# Point mutations in an antibody Fv against an SCP2 domain-containing protein

The target is a eumetazoan SCP2 domain-containing protein, or possibly one domain of it: MSLQSDAVFQKIIDGLKDNEAKAKSVNGVFLYKITKGGKVAKEWTLDCKNAKAYEGPAQGVKVDTTLTVADEDMVDIALGKLNPQAAFMKGKLKIAGNIMLTQKLAPLLKTDAKL

The starting Fv, numbered sequentially along each chain: VH: QVQLVQSGAEVKKPGSSVKVSCKASGYNFNKGVISWVRQAPGQGLEYLGYIFPLVGSTNYNDKFKGRVTITADKSTSTAYMELSSLRSEDTAVYYCAREGVELFDDDENVWGQGTMVTVSS VL: DVVMTQSPLSLPVTLGQPASISCRSSQSLKFLGGDNYLYWFQQRPGQSPRRLIYKGSNRDSGVPDRFSGSGSGTDFTLKISRVEAEDVGVYYCMQSWDKPHTFGQGTKLEIK

Computed backbone of the complex, before any changes:
């Protein structure tokens, strides 16, 4: 299923390849559940421990933090048109597990702008 | 050079619709956001919404939900804003603006010349 | 909606003197890592708006260095170190923290 946020995650994949040491310093595994119409339509794993990201559930690693967000909101966050903390406060971005790891993830994702 | 050229001024009756065009040049149309902002005579700026042409995503200010439609034609590098059910308070200059996004290493902000839309009986 | 409040709304200034415009938001615009989702625009008489400052303090390309943005959280300031005749116009702050994006009321800068 093709989603608008697929382009965002492709940029993240490329950025992790280019920033391996910075990715590994985050030292966490993140599962994104992207929803459409209130239902999970796609999952992405950001395995920062191994500096890789891919579609689907985590493979061979334990998920530390799960983020659930609508496809359209994920795009708005990536564009800088919706702050992720504002989205979290309004319930548009749901975070389960180790919330504190998301603080380390945000700077990493911003370095992908060059991609 | 990034340039946005908007369609000409329009005079409309209440209850009708207007569609303003915004033709972009000087950059990859897919790699920027086109935002729409209006300014009533003597008043401040009011955000309408935006489109990201690469993926076709849109966002609208809920104040205008149901009346504003923003679209893009990639083949002509042109964005459109349509406002329906026009009222006299919709009289304003309508601007399009190109906003760069960090995703593509582009931070340039450029505005069109504005399109005056007058709604009068 | 995030409410943006500017002061003053009218700012007469003597040529060559500094000017300062305040913008206050109804909620914090500061994100982790220090970015503030706050922007400044200039609209000269009869012209389209032009962005001067993005993310609180970053000057856009081609904007003279006499313009600077400062502040964090809910309180932001645009400063012009030495006002020139070409600086006449209306200045707006805008937030992109939450949808819809909202502008302040505007500050009209005039030479007295």
């Amino acid at each position: 299923m093709s989603l608008q946020s697929d382009a965002v995650f492709q940029k993240i994949i490329d950025g992790l390849k280019d920033n391996e040491a910075k990715a590994k310093s985050v030292n966490g595994v993140f599962l994104y559940k992207i929803t459409k119409g209130g239902k999970v339509a796609k999952e992405w794993t950001l395995d920062c421990k191994n500096a890789k990201a891919y579609e689907g559930p985590a493979q061979g690693v334990k998920v530390d933090t799960t983020l659930t967000v609508a496809d359209e909101d994920m795009v708005d966050i990536a564009l800088g048109k919706l702050n992720p903390q504002a989205a979290f406060m309004k319930g548009k971005l749901k975070i389960a597990g180790n919330i504190m790891l998301t603080q380390k993830l945000a700077p990493l994702l911003k370095t992908d702008a060059k991609l | 050079q990034v340039q946005l050229v908007q369609s000409g001024a329009e005079v409309k009756k209440p209850g009708s619709s207007v569609k303003v065009s915004c033709k972009a040049s000087g950059y990859n149309f897919n790699k920027g956001v086109i935002s729409w902002v209006r300014q009533a005579p003597g008043q401040g700026l009011e955000y309408l919404g935006y489109i990201f042409p690469l993926v076709g995503s849109t966002n609208y200010n809920d104040k205008f939900k149901g009346r504003v439609t923003i679209t893009a034609d990639k083949s002509t590098s042109t964005a459109y804003m349509e406002l329906s059910s026009l009222r006299s308070e919709d009289t304003a200059v309508y601007y399009c603006a190109r906003e760069g996004v960090e995703l593509f290493d582009d931070d340039e902000n450029v505005w069109g010349q504005g399109t005056m839309v007058t709604v009068s009986s | 909606d995030v409410v943006m409040t500017q002061s003053p709304l009218s700012l007469p200034v003597t040529l060559g003197q500094p000017a300062s415009i305040s913008c206050r938001s109804s909620q914090s615009l500061k994100f982790l890592g220090g970015d503030n989702y706050l922007y400044w625009f200039q609209q000269r008489p009869g012209q389209s708006p032009r962005r001067l400052i993005y993310k609180g303090s970053n000057r856009d390309s081609g904007v003279p260095d006499r313009f600077s943005g400062s502040g964090s959280g809910t309180d932001f300031t645009l400063k012009i170190s030495r006002v020139e005749a070409e600086d006449v116009g209306v200045y707006y702050c805008m937030q992109s923290w939450d949808k819809p994006h909202t502008f302040g009321q505007g500050t009209k800068l005039e030479i007295k």

All structures and changes in binding here are predictions, not measurements.

## Heavy-chain F52->N

Predicted engagement of the target wanes with heavy-chain F52->N. The phenylalanine rests against target L79, whereas the asparagine has no well-defined position. A small polar amide is probably a poor substitute for a ring covering a leucine. The starting Fv remains the working design.

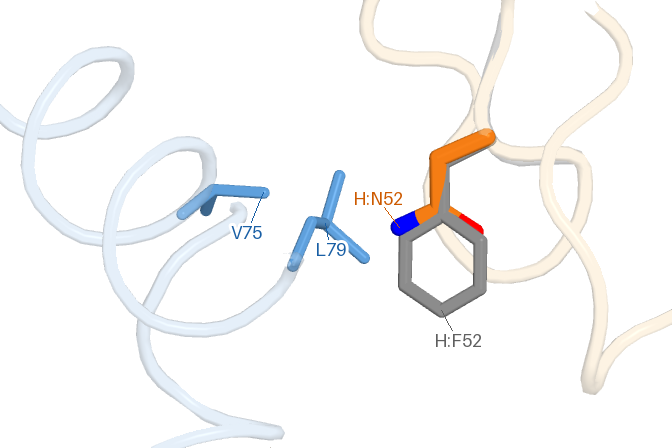
Heavy-chain F52->N, with the old side chain in gray, the new one in orange, and target V75 and L79 in blue. These views use one predicted model apiece and draw its polar contacts as dashes; some don't hold up in repeat predictions, and the text doesn't count them.

## Light-chain F31->Y

The way I read the prediction, light-chain F31->Y is a gain for binding. Phenylalanine lies against target N83, P84, Q85 and A106, and tyrosine keeps all but A106. Its hydroxyl may suit these partly polar surroundings, although no new hydrogen bond appears to explain the gain. Y31 joins the working design.

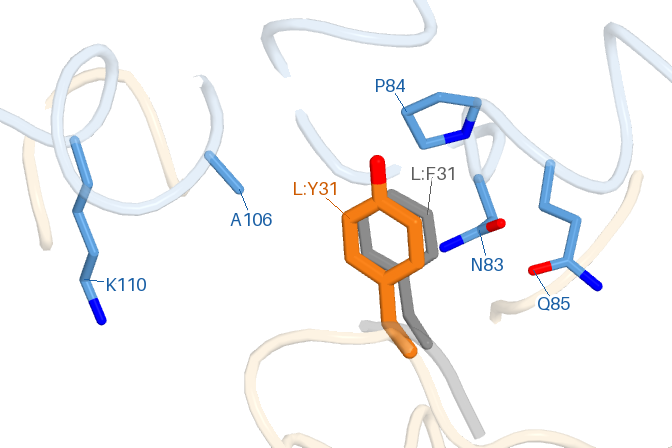
Light-chain F31->Y with target N83, P84, Q85, A106 and K110.

## Heavy-chain S57->P

From what the model says, heavy-chain S57->P likely diminishes binding. This CDR-H2 serine sits against target Q4, which proline only grazes. Proline also restricts the backbone and removes its amide hydrogen, so the loop may fit less comfortably. S57 stays.

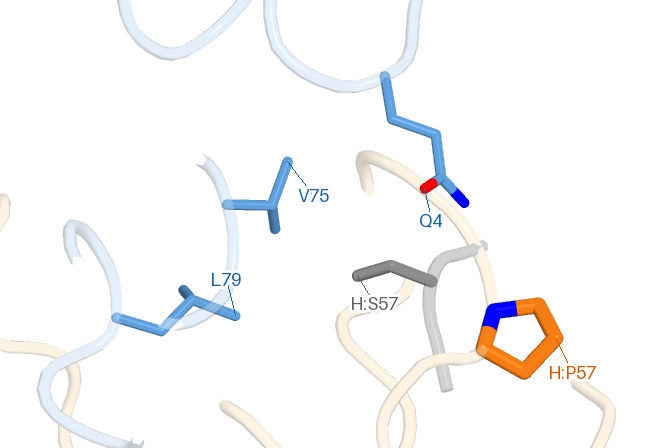
Heavy-chain S57->P with target Q4, V75 and L79.

## Heavy-chain F104->Q

As a variant of the working design, heavy-chain F104->Q is a weaker predicted binder. The CDR-H3 phenylalanine only brushes target K11 and L115, while glutamine contacts L115 and hydrogen-bonds to its backbone. Elsewhere, heavy-chain L103 trades target K11 for A78, and heavy-chain V55 loses target Q4. The new bond apparently cannot make up for looser packing near the target's N-terminus, so F104 is kept.

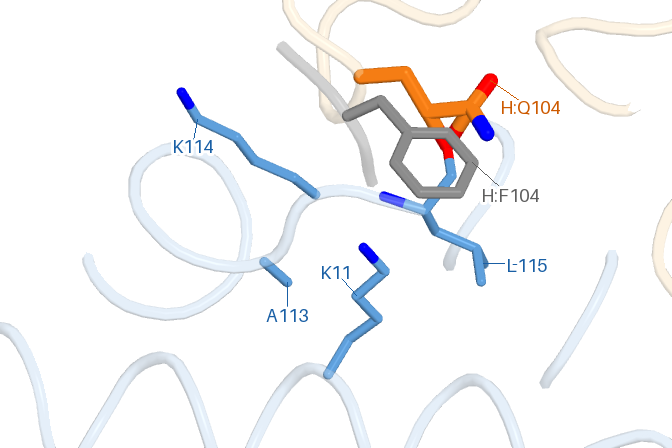
Heavy-chain F104->Q with target K11, A113, K114 and L115.

## Light-chain S96->N

According to the structural model, light-chain S96->N decreases binding. The CDR-L3 serine skims the target loop from G80 to N83, and the asparagine cannot be placed reliably. I suspect there is little room for a larger side chain. Serine remains.

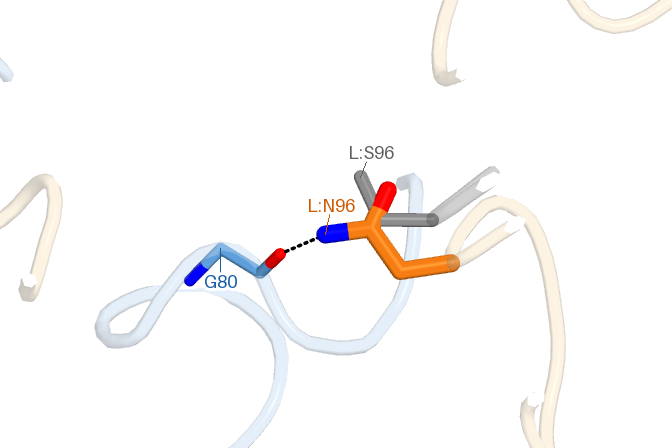
Light-chain S96->N with target G80.

## Heavy-chain N59->H

The computed outcome of heavy-chain N59->H is essentially no change in engagement. Asparagine hydrogen-bonds to target D76, whereas histidine makes only glancing contact. That bond may contribute little, perhaps because heavy-chain Y50 also bonds to the same aspartate. The working design keeps N59.

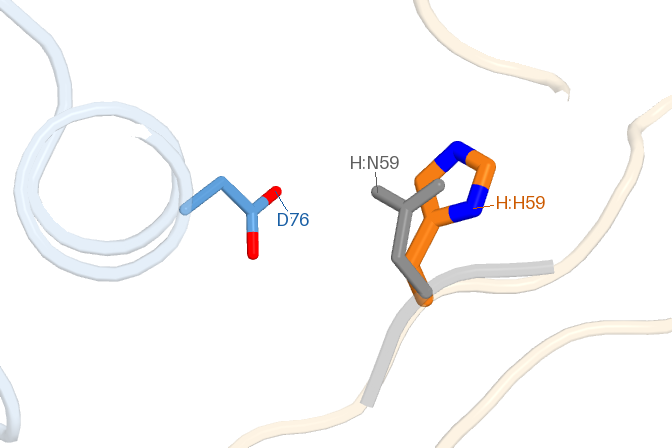
Heavy-chain N59->H with target D76.

## Heavy-chain F104->V

Modelled engagement weakens with heavy-chain F104->V. Valine retains the faint contact with target L115 but loses the one with K11. Since both a polar and a smaller hydrophobic replacement fall short, the ring's size or shape may matter more than its light contacts suggest. F104 stays.

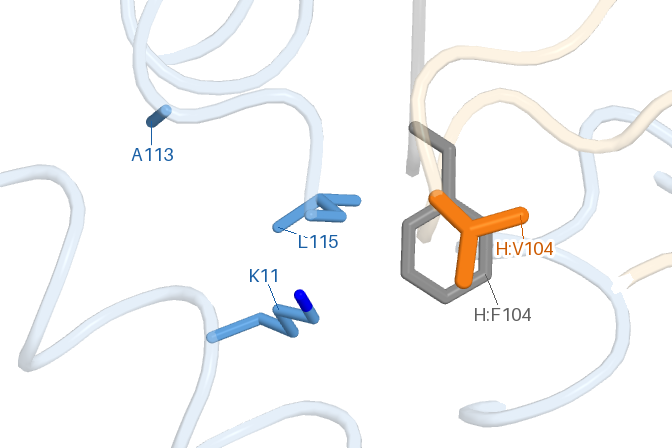
Heavy-chain F104->V with target K11, A113 and L115.

## Heavy-chain E99->A

As I see it, heavy-chain E99->A is a large loss for predicted binding. The CDR-H3 glutamate forms a salt bridge with target K81, while alanine's placement is uncertain. Several other binder residues surround that lysine, so removing the acid plausibly leaves a partly buried charge without a partner. E99 is retained.

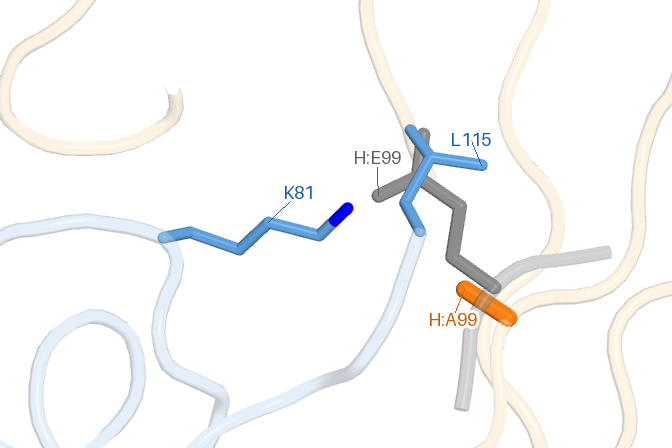
Heavy-chain E99->A with target K81 and L115.

## Light-chain L32->Y

Going by the model, light-chain L32->Y likely has little effect on binding. Leucine and tyrosine both lean against target Q103, so the ring seems to do the same job without adding anything useful. L32 stays in the working design.

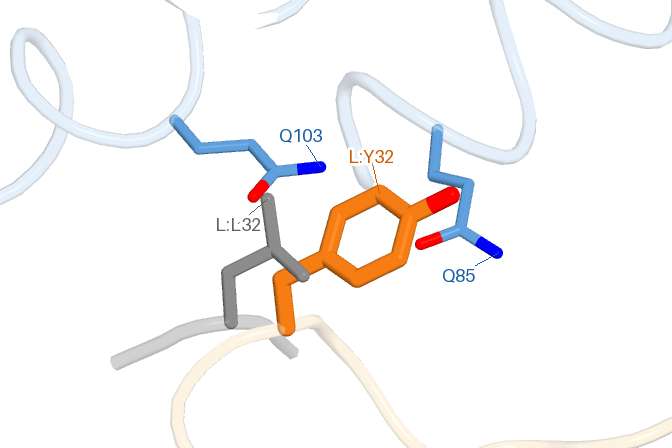
Light-chain L32->Y with target Q85 and Q103.

## Light-chain Y31->M

Compared with the working design, light-chain Y31->M is expected to be a far weaker binder. Tyrosine covers target N83, P84 and Q85, but methionine finds no clear resting place. Phenylalanine also fits here, which suggests that this proline-centered patch prefers a flat, rigid ring to a flexible hydrophobic chain. Y31 is kept.

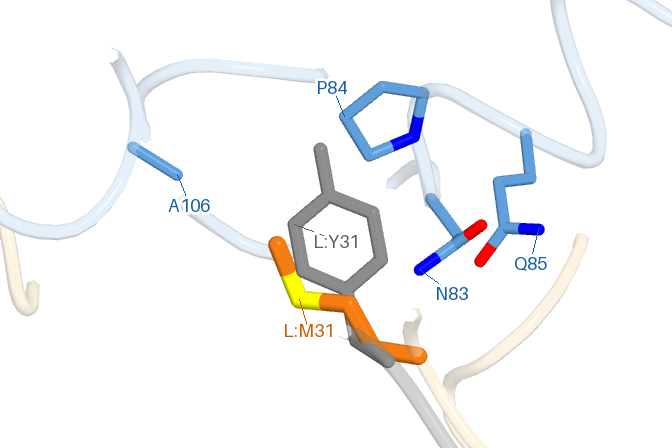
Light-chain Y31->M with target N83, P84, Q85 and A106.

## Light-chain K99->L

In the structural model, light-chain K99->L increases binding. The CDR-L3 lysine forms salt bridges with target D73 and D76 but also sits near the positive charge of target K92. Leucine gives up those bridges, stays against D76 and adds contact with target K81, while light-chain Y37 loses its hydrogen bond and packing with target N83.

My inference is that snug packing and relief from repulsion outweigh these losses. Salt bridges can be worth less than they look, because charges must shed water to form them. L99 is carried forward alongside Y31.

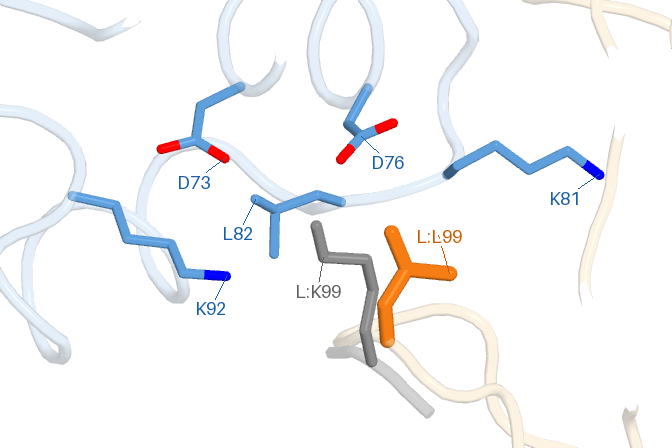
Light-chain K99->L with target D73, D76, K81, L82 and K92.

## Light-chain L32->Y, with L99 present

On this background, the predicted outcome of light-chain L32->Y is a loss of engagement. Tyrosine keeps leucine's contact with target Q103 and now reaches Q85. However, heavy-chain E102 loses target G80, heavy-chain L103 loses its backbone hydrogen bond to target A78, and light-chain D35 ends up near the like-charged target D112. The ring may shift how the whole Fv sits, so a previously neutral mutation becomes costly. Leucine remains.

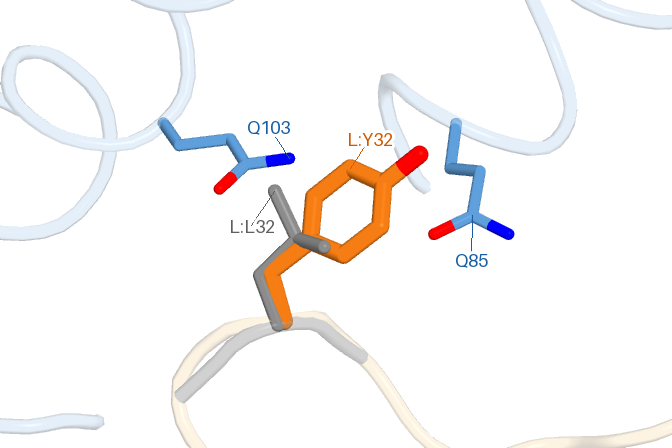
Light-chain L32->Y in the L99 background, with target Q85 and Q103.

## Light-chain L32->W

Computed engagement wanes with light-chain L32->W. Where leucine meets only target Q103, tryptophan also contacts Q85 and T102, and hydrogen-bonds to Q85 through both backbone and side chain. Yet the heavy-chain E102 and L103 interactions with target G80 and A78 disappear again. Extra bulk seems to buy local contacts at the expense of CDR-H3, so L32 stays.

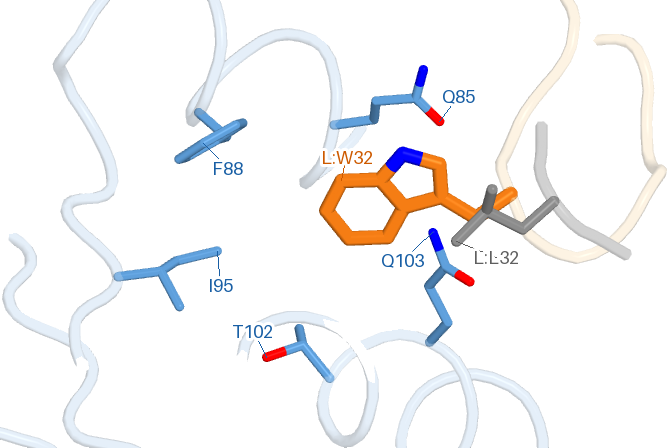
Light-chain L32->W with target Q85, F88, I95, T102 and Q103.

## Light-chain K30->Q

My reading is that light-chain K30->Q is a gain for modelled binding. Neither residue makes a lasting contact with the target, so contacts do not explain the result. Removing a positive charge might help against a lysine-rich target, but that is a guess. Q30 enters the working design.

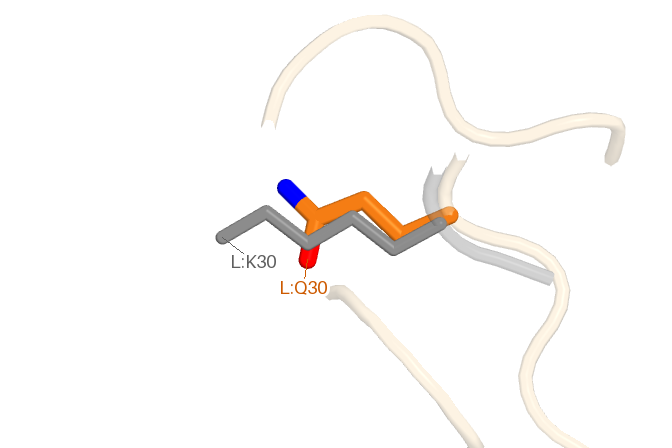
Light-chain K30->Q, with no target residue near enough to show.

## Heavy-chain D105->N

The model suggests that heavy-chain D105->N likely reduces binding. In the working design, this aspartate has no persistent target contact, and asparagine merely skirts target D112, A113 and K114. These contacts offer little explanation, though the negative charge may help at a distance or shape CDR-H3. D105 is retained.

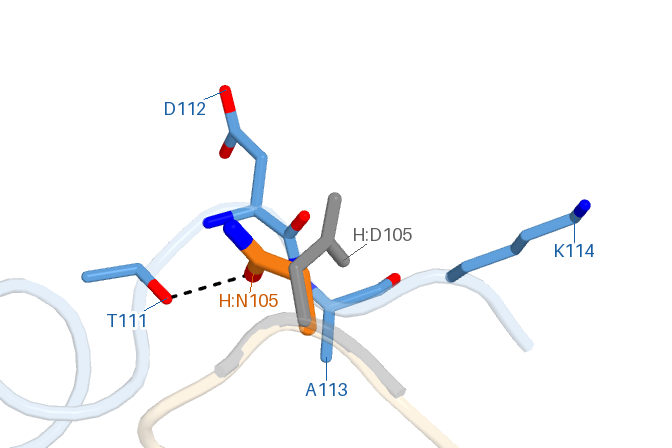
Heavy-chain D105->N with target T111, D112, A113 and K114.

## Light-chain L32->G

Relative to the working design, light-chain L32->G is a much weaker predicted binder. Leucine's packing against target Q103 vanishes, leaving only a slight touch on Q85. Glycine may also loosen CDR-L1 right beside light-chain Y31. L32 stays.

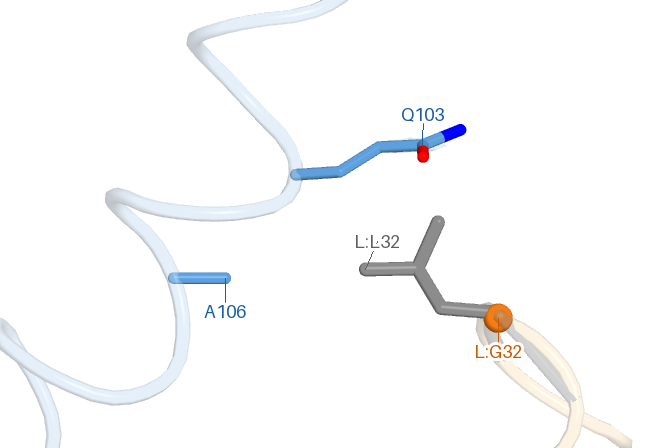
Light-chain L32->G with target Q103 and A106.

## The resulting design

The best design of the series carries light-chain K30->Q/F31->Y/K99->L and an unchanged heavy chain. It is predicted to bind far better than the starting Fv, with moderate confidence in the modelled interface.

Its sequence: VH: QVQLVQSGAEVKKPGSSVKVSCKASGYNFNKGVISWVRQAPGQGLEYLGYIFPLVGSTNYNDKFKGRVTITADKSTSTAYMELSSLRSEDTAVYYCAREGVELFDDDENVWGQGTMVTVSS VL: DVVMTQSPLSLPVTLGQPASISCRSSQSLQYLGGDNYLYWFQQRPGQSPRRLIYKGSNRDSGVPDRFSGSGSGTDFTLKISRVEAEDVGVYYCMQSWDLPHTFGQGTKLEIK

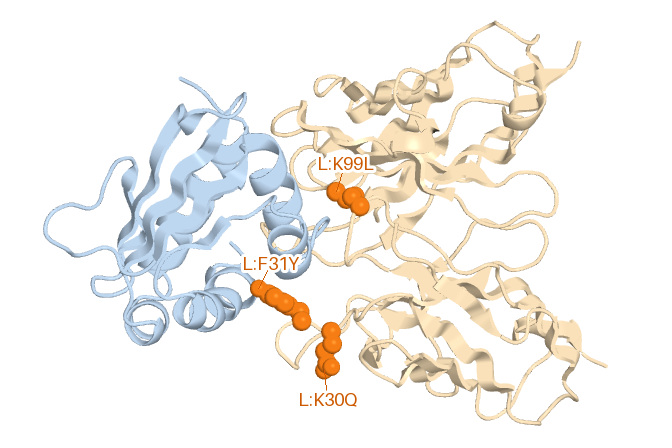
The whole complex, with the target in pale blue, the Fv in pale orange and the mutated side chains as orange spheres.

## What this target wants from a binder

The predictions favor a binder built around the target stretch from L79 to Q85. Target K81 wants an acidic partner, heavy-chain E99, with heavy-chain S35 and Y50 and light-chain H101 around it. Leucine is preferred to lysine at neighboring light-chain position 99. Target L79 wants hydrophobic cover, supplied by heavy-chain F52 together with V33, Y50 and V101.

Over target N83, P84 and Q85, the models favor an aromatic ring at light-chain 31, preferably tyrosine. Next to it, light-chain 32 does well with a medium-sized hydrophobic side chain against target Q103. Light-chain W97 also lies along target N83, Q85 and A86, while light-chain D35 and D98 pair with target K110 and K90, though no variant tests these positions.

At the edges, the predictions favor light-chain Q30 and heavy-chain F104 and D105. They argue against proline at heavy-chain 57, asparagine at heavy-chain 52 or light-chain 96, and bulky rings at light-chain 32 once L99 is present. Above all, they warn against removing the charge of heavy-chain E99, the ring of light-chain Y31 or the side chain of light-chain L32.